# Fitting a minibinder to an N-acetyltransferase surface

How can a small protein grip a surface where aromatic rings, acidic side chains and polar loops lie side by side? Covering the rings sheds water, but nearby polar groups then need suitable partners. This is the problem facing an 85-residue minibinder against an N-acetyltransferase domain-containing protein from Erysipelotrichaceae. Every structure and binding effect here is computed, and none is measured.

Target sequence: MKETNEWVLTEVMDPQEKIDVARLILEDLPEWFGIESARNEYIQQAADQRVWSCKIKEQPLGFISLKRTGNATGEVAVVGVSKEMHRKRIGAALLAALEEGAREEGMEFLQVKTVKLGTDPNYDRTNLFYQRQGFMEFECFPELWDPGNPCQIYIKSLIKN

Starting binder: GPTFEIVAVDEDGRRYTTTVPAEYLRPDRNVVLIVTVRSEDGEPLLVRVQPLDPRHRFRPRAFSVDADGRPTPLEGVRITIRLRR

A model of the two together, with the target as the first chain:
């Protein structure tokens, strides 16, 4: 097995590194993060969130961020995986790390927001990804974002029976 | 800092509460917050809250959570949100 094909998942602790990783990944994904002001906000907010990244030979190829949105609820704030790695299950690995971190903090639920299934093929893949990871449709808010991007909220219980 | 107290009362009069930082519900943000409120015996409900805006008017909504963690909307739940200093 070649070293170049093995990614390593770690939690990013340094706030500047969180920003640098988020910028690197999100600036390469204009199809999902094309609005510069929104992209820059996600990048800057990463410094104050928990961040995990996947790297090959120290090059970040994906990251995910977690923010607290309630006493027992967290949000998957941003997930980004470089286009060349979209078929390598990196997204699932990042989400699993975020879920474990959320449980360590005592969170009982995760939420995530995306563009409603049936609106845009790129976001359709995102919807299906969350569904495969055990997220359930919660509510759709057609007017939360601009009208062409109805906001679908998903929720996942972190409570094990 | 300032907080919001969120109280849900179901049809049987059971009271569920939580407190969140007030910045989570700022009216100038287009935010939907999902929180867990709990009764004294620890039973949870989920409450979805969006800050009131005259053009984006909505009411808070409660959901029960089954043993598998599945949320289902509840009817007859009265929800109040009160600012606390």
């Amino acid at each position: 097995m070649k070293e170049t094909n093995e990614w390593v998942l770690t939690e990013v602790m340094d706030p500047q590194e969180k920003i640098d990783v988020a910028r690197l990944i999100l600036e390469d994904l204009p199809e999902w993060f094309g609005i510069e002001s929104a992209r820059n906000e996600y990048i800057q907010q990463a410094a104050d969130q928990r961040v995990w990244s996947c790297k090959i030979k120290e090059q970040p190829l994906g990251f995910i961020s977690l923010k607290r949105t309630g006493n027992a609820t967290g949000e998957v704030a941003v997930v980004g995986v470089s286009k060349e790695m979209h078929r390598k299950r990196i997204g699932a690995a990042l989400l699993a790390a975020l879920e474990e971190g959320a449980r360590e903090e005592g969170m009982e639920f995760l939420q995530v927001k995306t563009v409603k299934l049936g609106t845009d093929p790129n976001y359709d893949r995102t919807n299906l990804f969350y569904q495969r990871q055990g997220f359930m449709e919660f509510e759709c808010f057609p007017e939360l974002w601009d009208p062409g991007n109805p906001c679908q909220i998903y929720i996942k219980s972190l409570i094990k029976n | 800092g300032p907080t919001f107290e969120i109280v849900a009362v179901d049809e049987d009069g059971r009271r569920y509460t939580t407190t969140v930082p007030a910045e989570y519900l700022r009216p100038d943000r287009n935010v939907v917050l999902i929180v867990t409120v709990r009764s004294e015996d620890g039973e949870p409900l989920l409450v979805r809250v969006q800050p009131l805006d005259p053009r984006h008017r909505f009411r808070p909504r409660a959901f029960s959570v089954d043993a598998d963690g599945r949320p289902t909307p509840l009817e007859g739940v009265r929800i109040t949100i009160r600012l606390r200093r």

All substitutions are in the binder. Each mutant is built from and compared with the baseline, the best design so far.

## The target's loops and acidic aromatic strand

Q: Binder Tyr24 hydrogen-bonds to the backbone of target Arg68 and rests against target Thr69 and Gly70. Would Y24F hurt binding?

A: No, likely no real effect is predicted, and the baseline stays. Phe24 keeps only the Thr69 contact, so the hydroxyl's hydrogen bond appears dispensable.

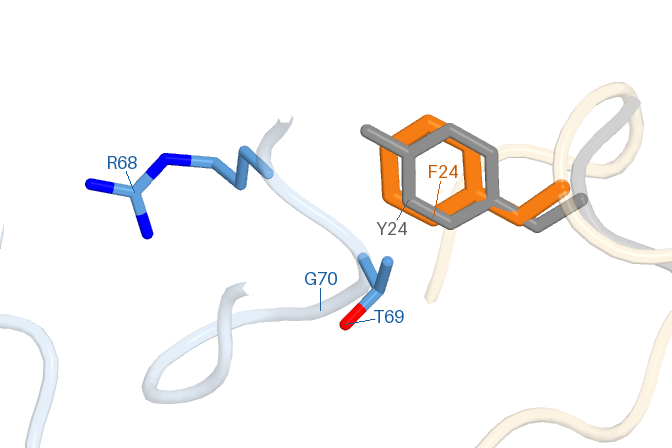
Y24F beside target Arg68, Thr69 and Gly70, with the old side chain gray, the new one orange and target residues blue. These views use one predicted model apiece and draw its polar contacts as dashes; the text goes by what most predictions agree on, which may be fewer bonds.

Q: Binder Gln50 grazes target Phe141 and Leu144. True or false: with Q50Y, predicted binding falls below the baseline's.

A: False; it is modelled to bind about as well. Tyr50 lies against Phe141, but this seems to add little, and Gln50 stays.

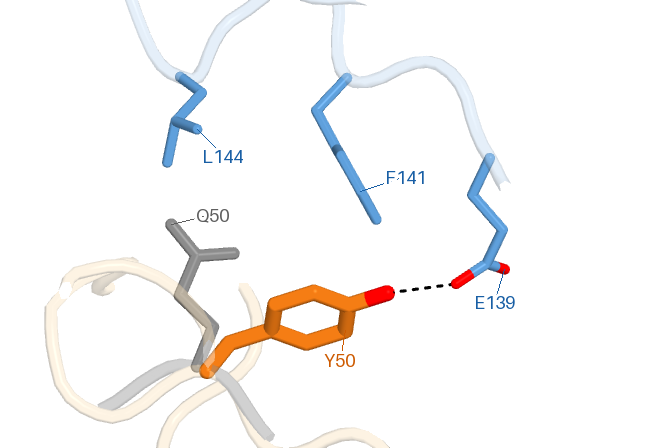
Q50Y with target Glu139, Phe141 and Leu144.

Q: Binder Arg61 forms a salt bridge with target Glu139. Assess whether R61N damages binding.

A: It does; predicted binding suffers, so Arg61 stays. Asn61 still hydrogen-bonds to Glu139, but a short, neutral amide is probably a poor substitute for a positive charge.

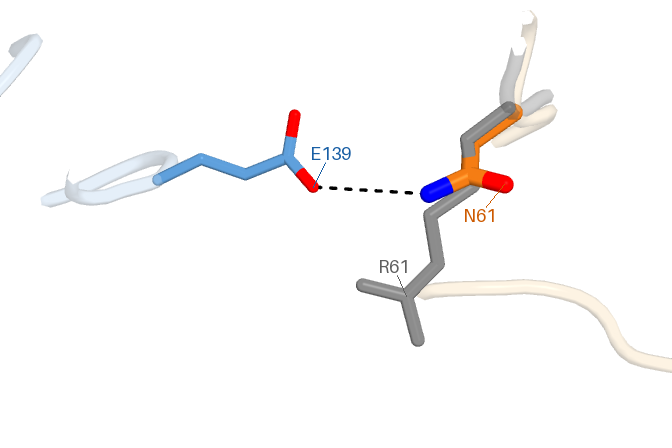
R61N with target Glu139.

Q: Binder Val32 packs against target Phe141, Leu144 and Ile153, and binder Phe63 against target Phe138 and Glu139. Binder Ala67 and Asp68 make no lasting contact. Weaker or stronger: the binder with V32T, F63L, A67Y and D68Y?

A: Much weaker, by prediction, and the mutant is discarded. It finds no reliable binding position, so its contacts cannot be read. A hydroxyl among greasy side chains could be costly, but this mutant cannot separate the four effects.

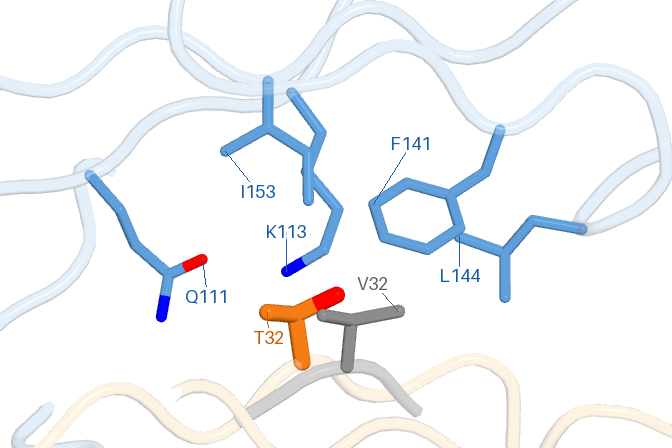
V32T, overlaid on the baseline's pose, with target Gln111, Lys113, Phe141, Leu144 and Ile153.

Q: Binder Phe63 lies against target Phe138 and Glu139. Would F63L alone hurt binding?

A: Yes, it is predicted to hurt, and Phe63 stays. Leu63 reaches Phe138 but loses Glu139, suggesting that a broad, flat ring covers this strand better than a smaller, branched side chain.

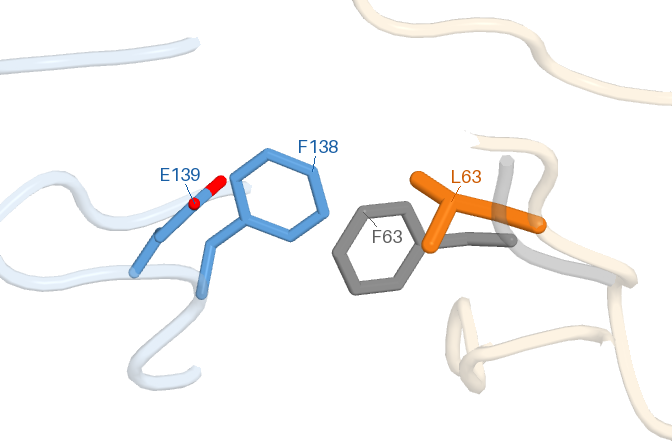
F63L with target Phe138 and Glu139.

## The rim and the Glu139 neighborhood of the target

Q: Binder Ala67 sits in a loop without a steady partner. True or false: A67G lowers predicted binding.

A: False; the modelled binding is about equal, and the baseline holds. The Gly67 backbone hydrogen-bonds to target Asn161, a gain that may be offset by greater loop flexibility.

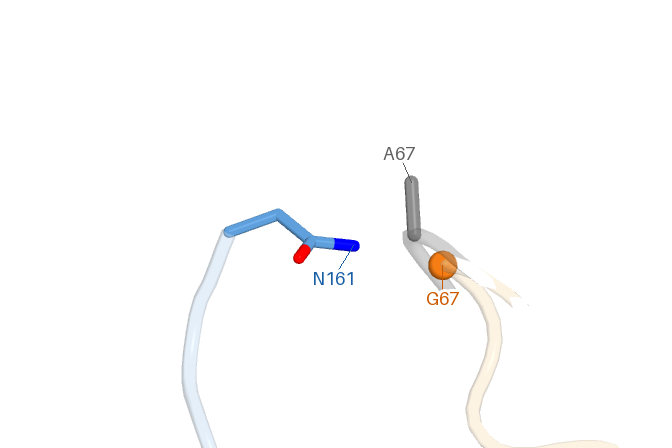
A67G with target Asn161.

Q: Binder Arg48 lies across target Phe138 and Phe141 and forms a salt bridge with target Glu139. Assess whether R48E damages binding.

A: It does; computed binding declines, and the substitution is dropped. Glu48 still touches both rings but brings a negative charge close to Glu139, so repulsion is the likely cause.

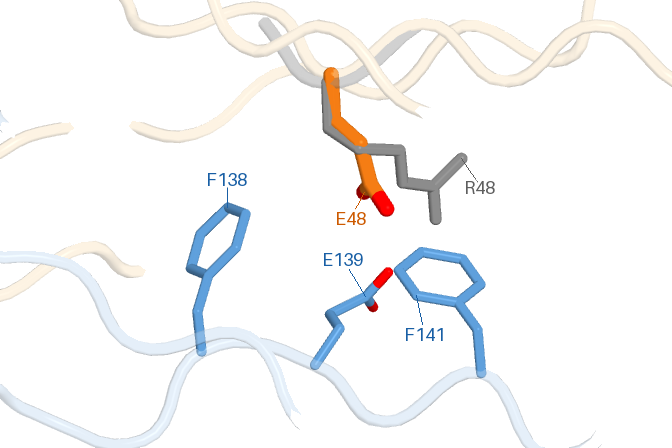
R48E with target Phe138, Glu139 and Phe141.

Q: Binder Gln50 only brushes target Phe141 and Leu144. Weaker or stronger: the binder with Q50T?

A: Neither, in the prediction, so Gln50 remains. Thr50 has no consistent target contact. Since neither tyrosine nor threonine shifts the outcome, this position seems to contribute little.

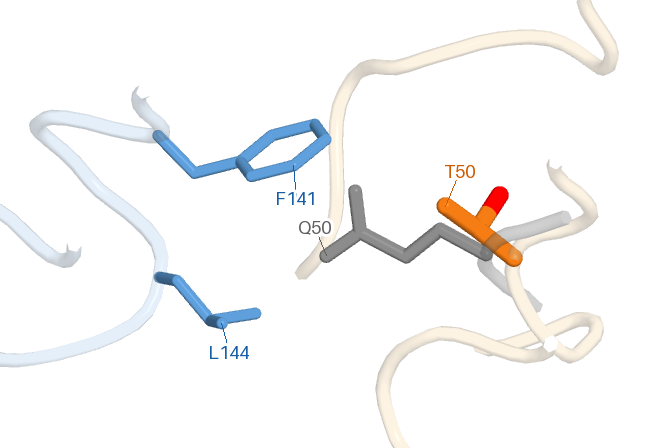
Q50T with target Phe141 and Leu144.

Q: Binder Ile34 packs against target Gln111 and Phe138, and its backbone hydrogen-bonds to target Thr73. Binder Gln50 skims target Phe141 and Leu144, binder Phe63 covers target Phe138 and Glu139, and binder Asp68 has no stable partner. Would I34R, Q50T, F63L and D68I together hurt binding?

A: Yes, they are predicted to hurt badly, and none is kept. No dependable bound arrangement emerges. Alone, Q50T is neutral and F63L is harmful. Forcing a long, charged arginine into the place of Ile34 may add to the damage, though that substitution is not isolated.

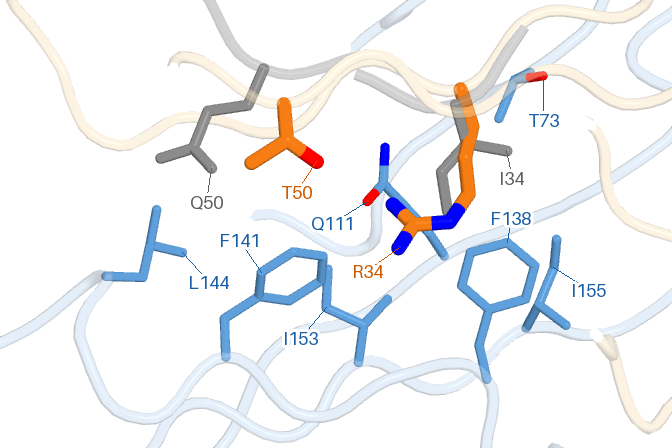
I34R and Q50T, overlaid on the baseline's pose, with target residues including Thr73, Gln111, Phe138 and Phe141.

Q: Binder Arg70 rests on target Met136. True or false: with R70M, the binder is expected to hold less well.

A: False; predicted binding is about the same, and Arg70 stays. Met70 makes only glancing contact with Met136, so neither the charge nor close packing seems essential here.

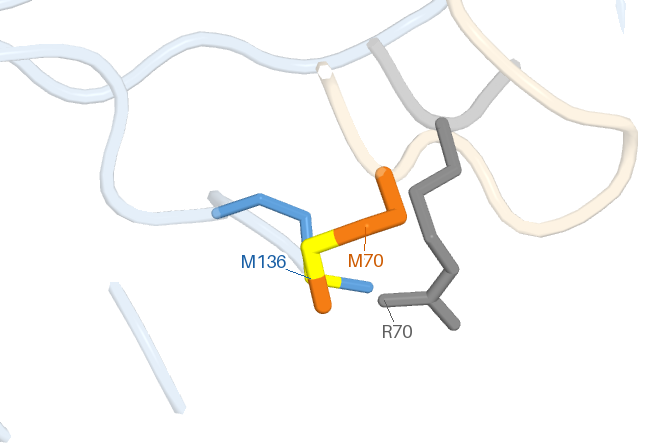
R70M with target Met136.

Q: Binder Tyr24 contacts target Arg68, Thr69 and Gly70, while binder Asn30 touches target Leu144 and hydrogen-bonds to its backbone. Binder Arg48 meets target Phe138, Glu139 and Phe141, and binder Arg70 meets target Met136. Assess whether Y24E, N30H, R48D and R70I together damage binding.

A: They do; predicted binding suffers greatly, and the baseline stands. Glu24 gains a salt bridge with target Lys67, and Ile70 packs on Met136. However, His30 only skims target Leu144 and Trp145, and Asp48 loses the rings while placing its charge near Glu139. That repulsion echoes R48E and plausibly explains part of the loss.

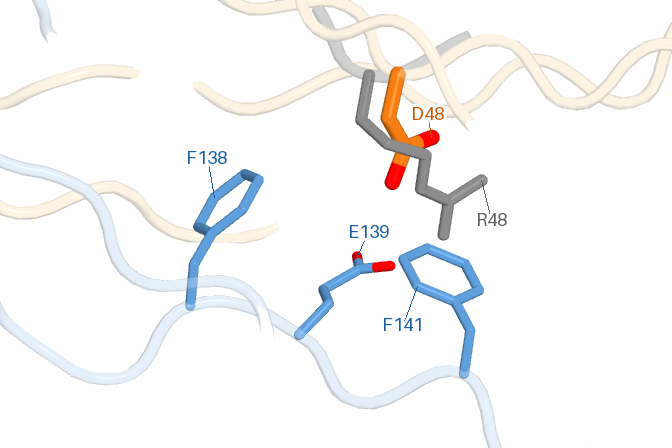
R48D with target Phe138, Glu139 and Phe141.

Q: Binder Arg48 pairs with target Glu139 and covers target Phe138 and Phe141. Weaker or stronger: the binder with R48I?

A: Stronger, by prediction, and this mutant becomes the baseline. Ile48 packs against Phe138 and Glu139 with no salt bridge. Elsewhere, binder Asn30 gains hydrogen bonds to target Lys113 and Trp145, and the binder Val32 backbone gains one to target Gln111, while binder Tyr24 leaves target Thr69. A compact, uncharged side chain may let the binder settle differently without the repulsion an acid brings.

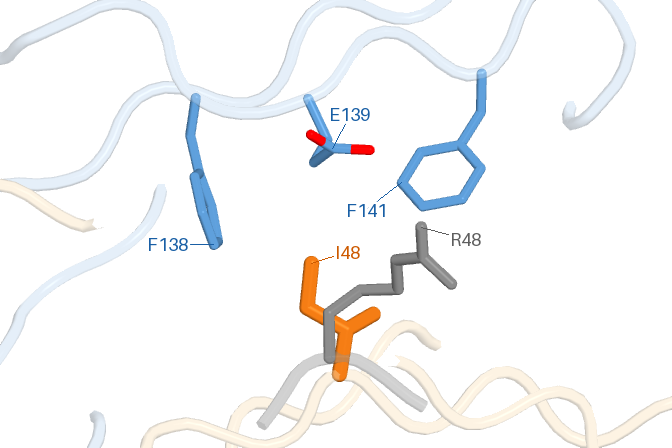
R48I with target Phe138, Glu139 and Phe141.

## The target's Gly70–Thr73 turn and the wider face

Q: Binder Val35 lightly touches target Gly70 and Asn71. Would V35Y hurt binding?

A: Yes, it is predicted to hurt, and Val35 stays. Tyr35 packs against both residues, but binder Val32 loses contact with target Lys113 and Ile153, and binder Arg61 comes off target Phe141. The bulky ring may push the binder out of position.

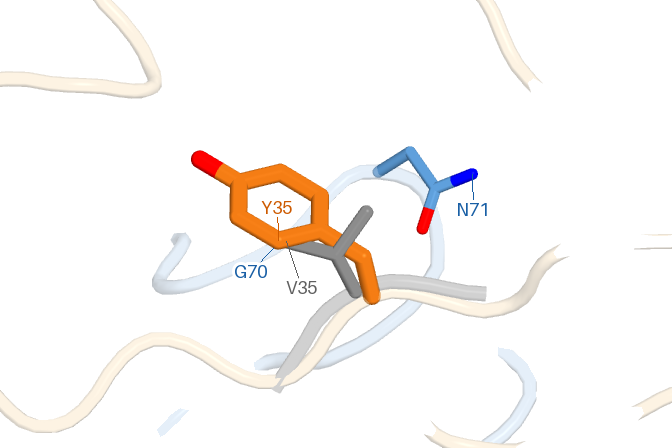
V35Y with target Gly70 and Asn71.

Q: Binder Arg61 pairs with target Glu139 and touches target Phe141. Binder Gly69 grazes target Phe109, Met136 and Ser157, binder Arg70 rests on Met136, and binder Arg29 has no steady partner. True or false: R29K, R61Q, G69L and R70G together lower predicted binding.

A: True; it is modelled to bind far less well, and the baseline is unchanged. The mutant has no trustworthy docked position. Losing the charge at binder position 61 probably contributes, as with R61N, but the other substitutions may share the blame.

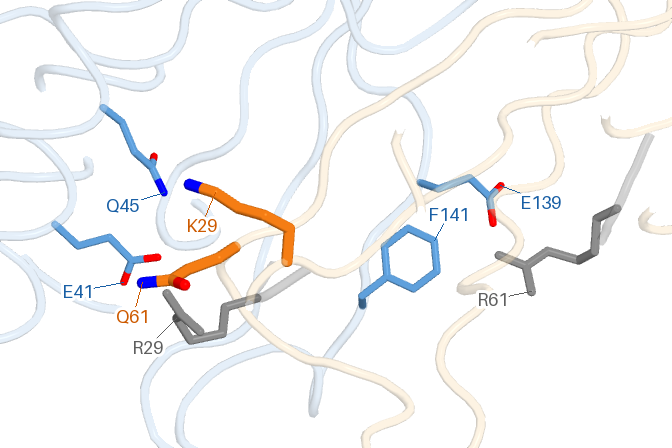
R61Q and R29K, overlaid on the baseline's pose, with target Glu41, Gln45, Glu139 and Phe141.

Q: Binder Val35 brushes target Gly70 and Asn71, and the binder Thr36 backbone hydrogen-bonds to Asn71. Binder Ile48 packs against target Phe138 and Glu139, and binder Ala67 grazes target Asn161. Assess whether V35D, T36P, I48R and A67P together damage binding.

A: They don't; predicted binding improves, and all four enter the new baseline. Asp35 packs against Gly70 and Asn71 and hydrogen-bonds to the backbone of target Asn71, Ala72 and Thr73, as well as the Thr73 side chain. Pro36 nestles against target Ala72, Glu108 and Phe109. Arg48 regains its salt bridge and both rings, and the Pro67 backbone bonds to Asn161.

Elsewhere, binder Thr19 bonds to Asn71 and binder Tyr24 returns to target Thr69, while binder Leu33 and Ile34 lose contacts with Thr69 and binder Val32 leaves target Phe141. A small carboxylate plausibly suits this turn better than a bulky ring, and prolines may stiffen the binder, but no single substitution can be credited.

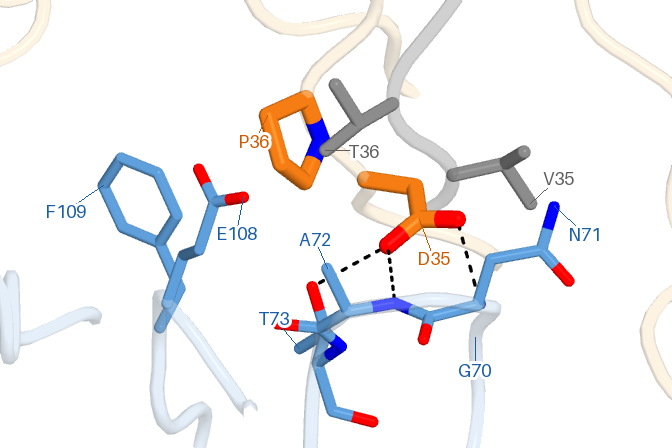
V35D and T36P with target Gly70, Asn71, Ala72, Thr73, Glu108 and Phe109.

## The whole interface

This last mutant is the best design overall, with a confidently modelled interface and far better predicted binding than the start. Because Arg48 is restored, its net substitutions are V35D, T36P and A67P.

Final binder: GPTFEIVAVDEDGRRYTTTVPAEYLRPDRNVVLIDPVRSEDGEPLLVRVQPLDPRHRFRPRAFSVDPDGRPTPLEGVRITIRLRR

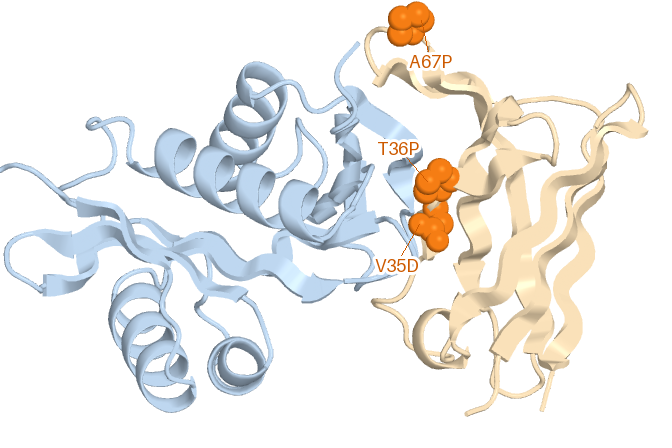
The final complex, with the target pale blue, the binder pale orange and side chains that differ from the start as orange spheres.

The predictions favor covering the target's Phe138–Phe141 strand while respecting the charge of its Glu139. That means an aromatic ring at binder position 63, arginine at 61, and isoleucine or arginine at 48. At the target's Gly70–Thr73 turn, they favor binder Asp35 with Pro36, although these appear only together and alongside Arg48 and Pro67.

The best model also keeps nonpolar binder side chains against the target: Val32 on Leu144 and Ile153, Ile34 and Pro71 on Phe138 and Ile155, and Leu46 and Val65 on Phe109. Binder Arg38 pairs with target Glu108. None of these binder positions is tested alone.

Binder positions 24, 50, 67 and 70 tolerate the single substitutions tried. The predictions disfavor an acid at 48, a neutral amide at 61, leucine at 63 and a bulky ring at 35.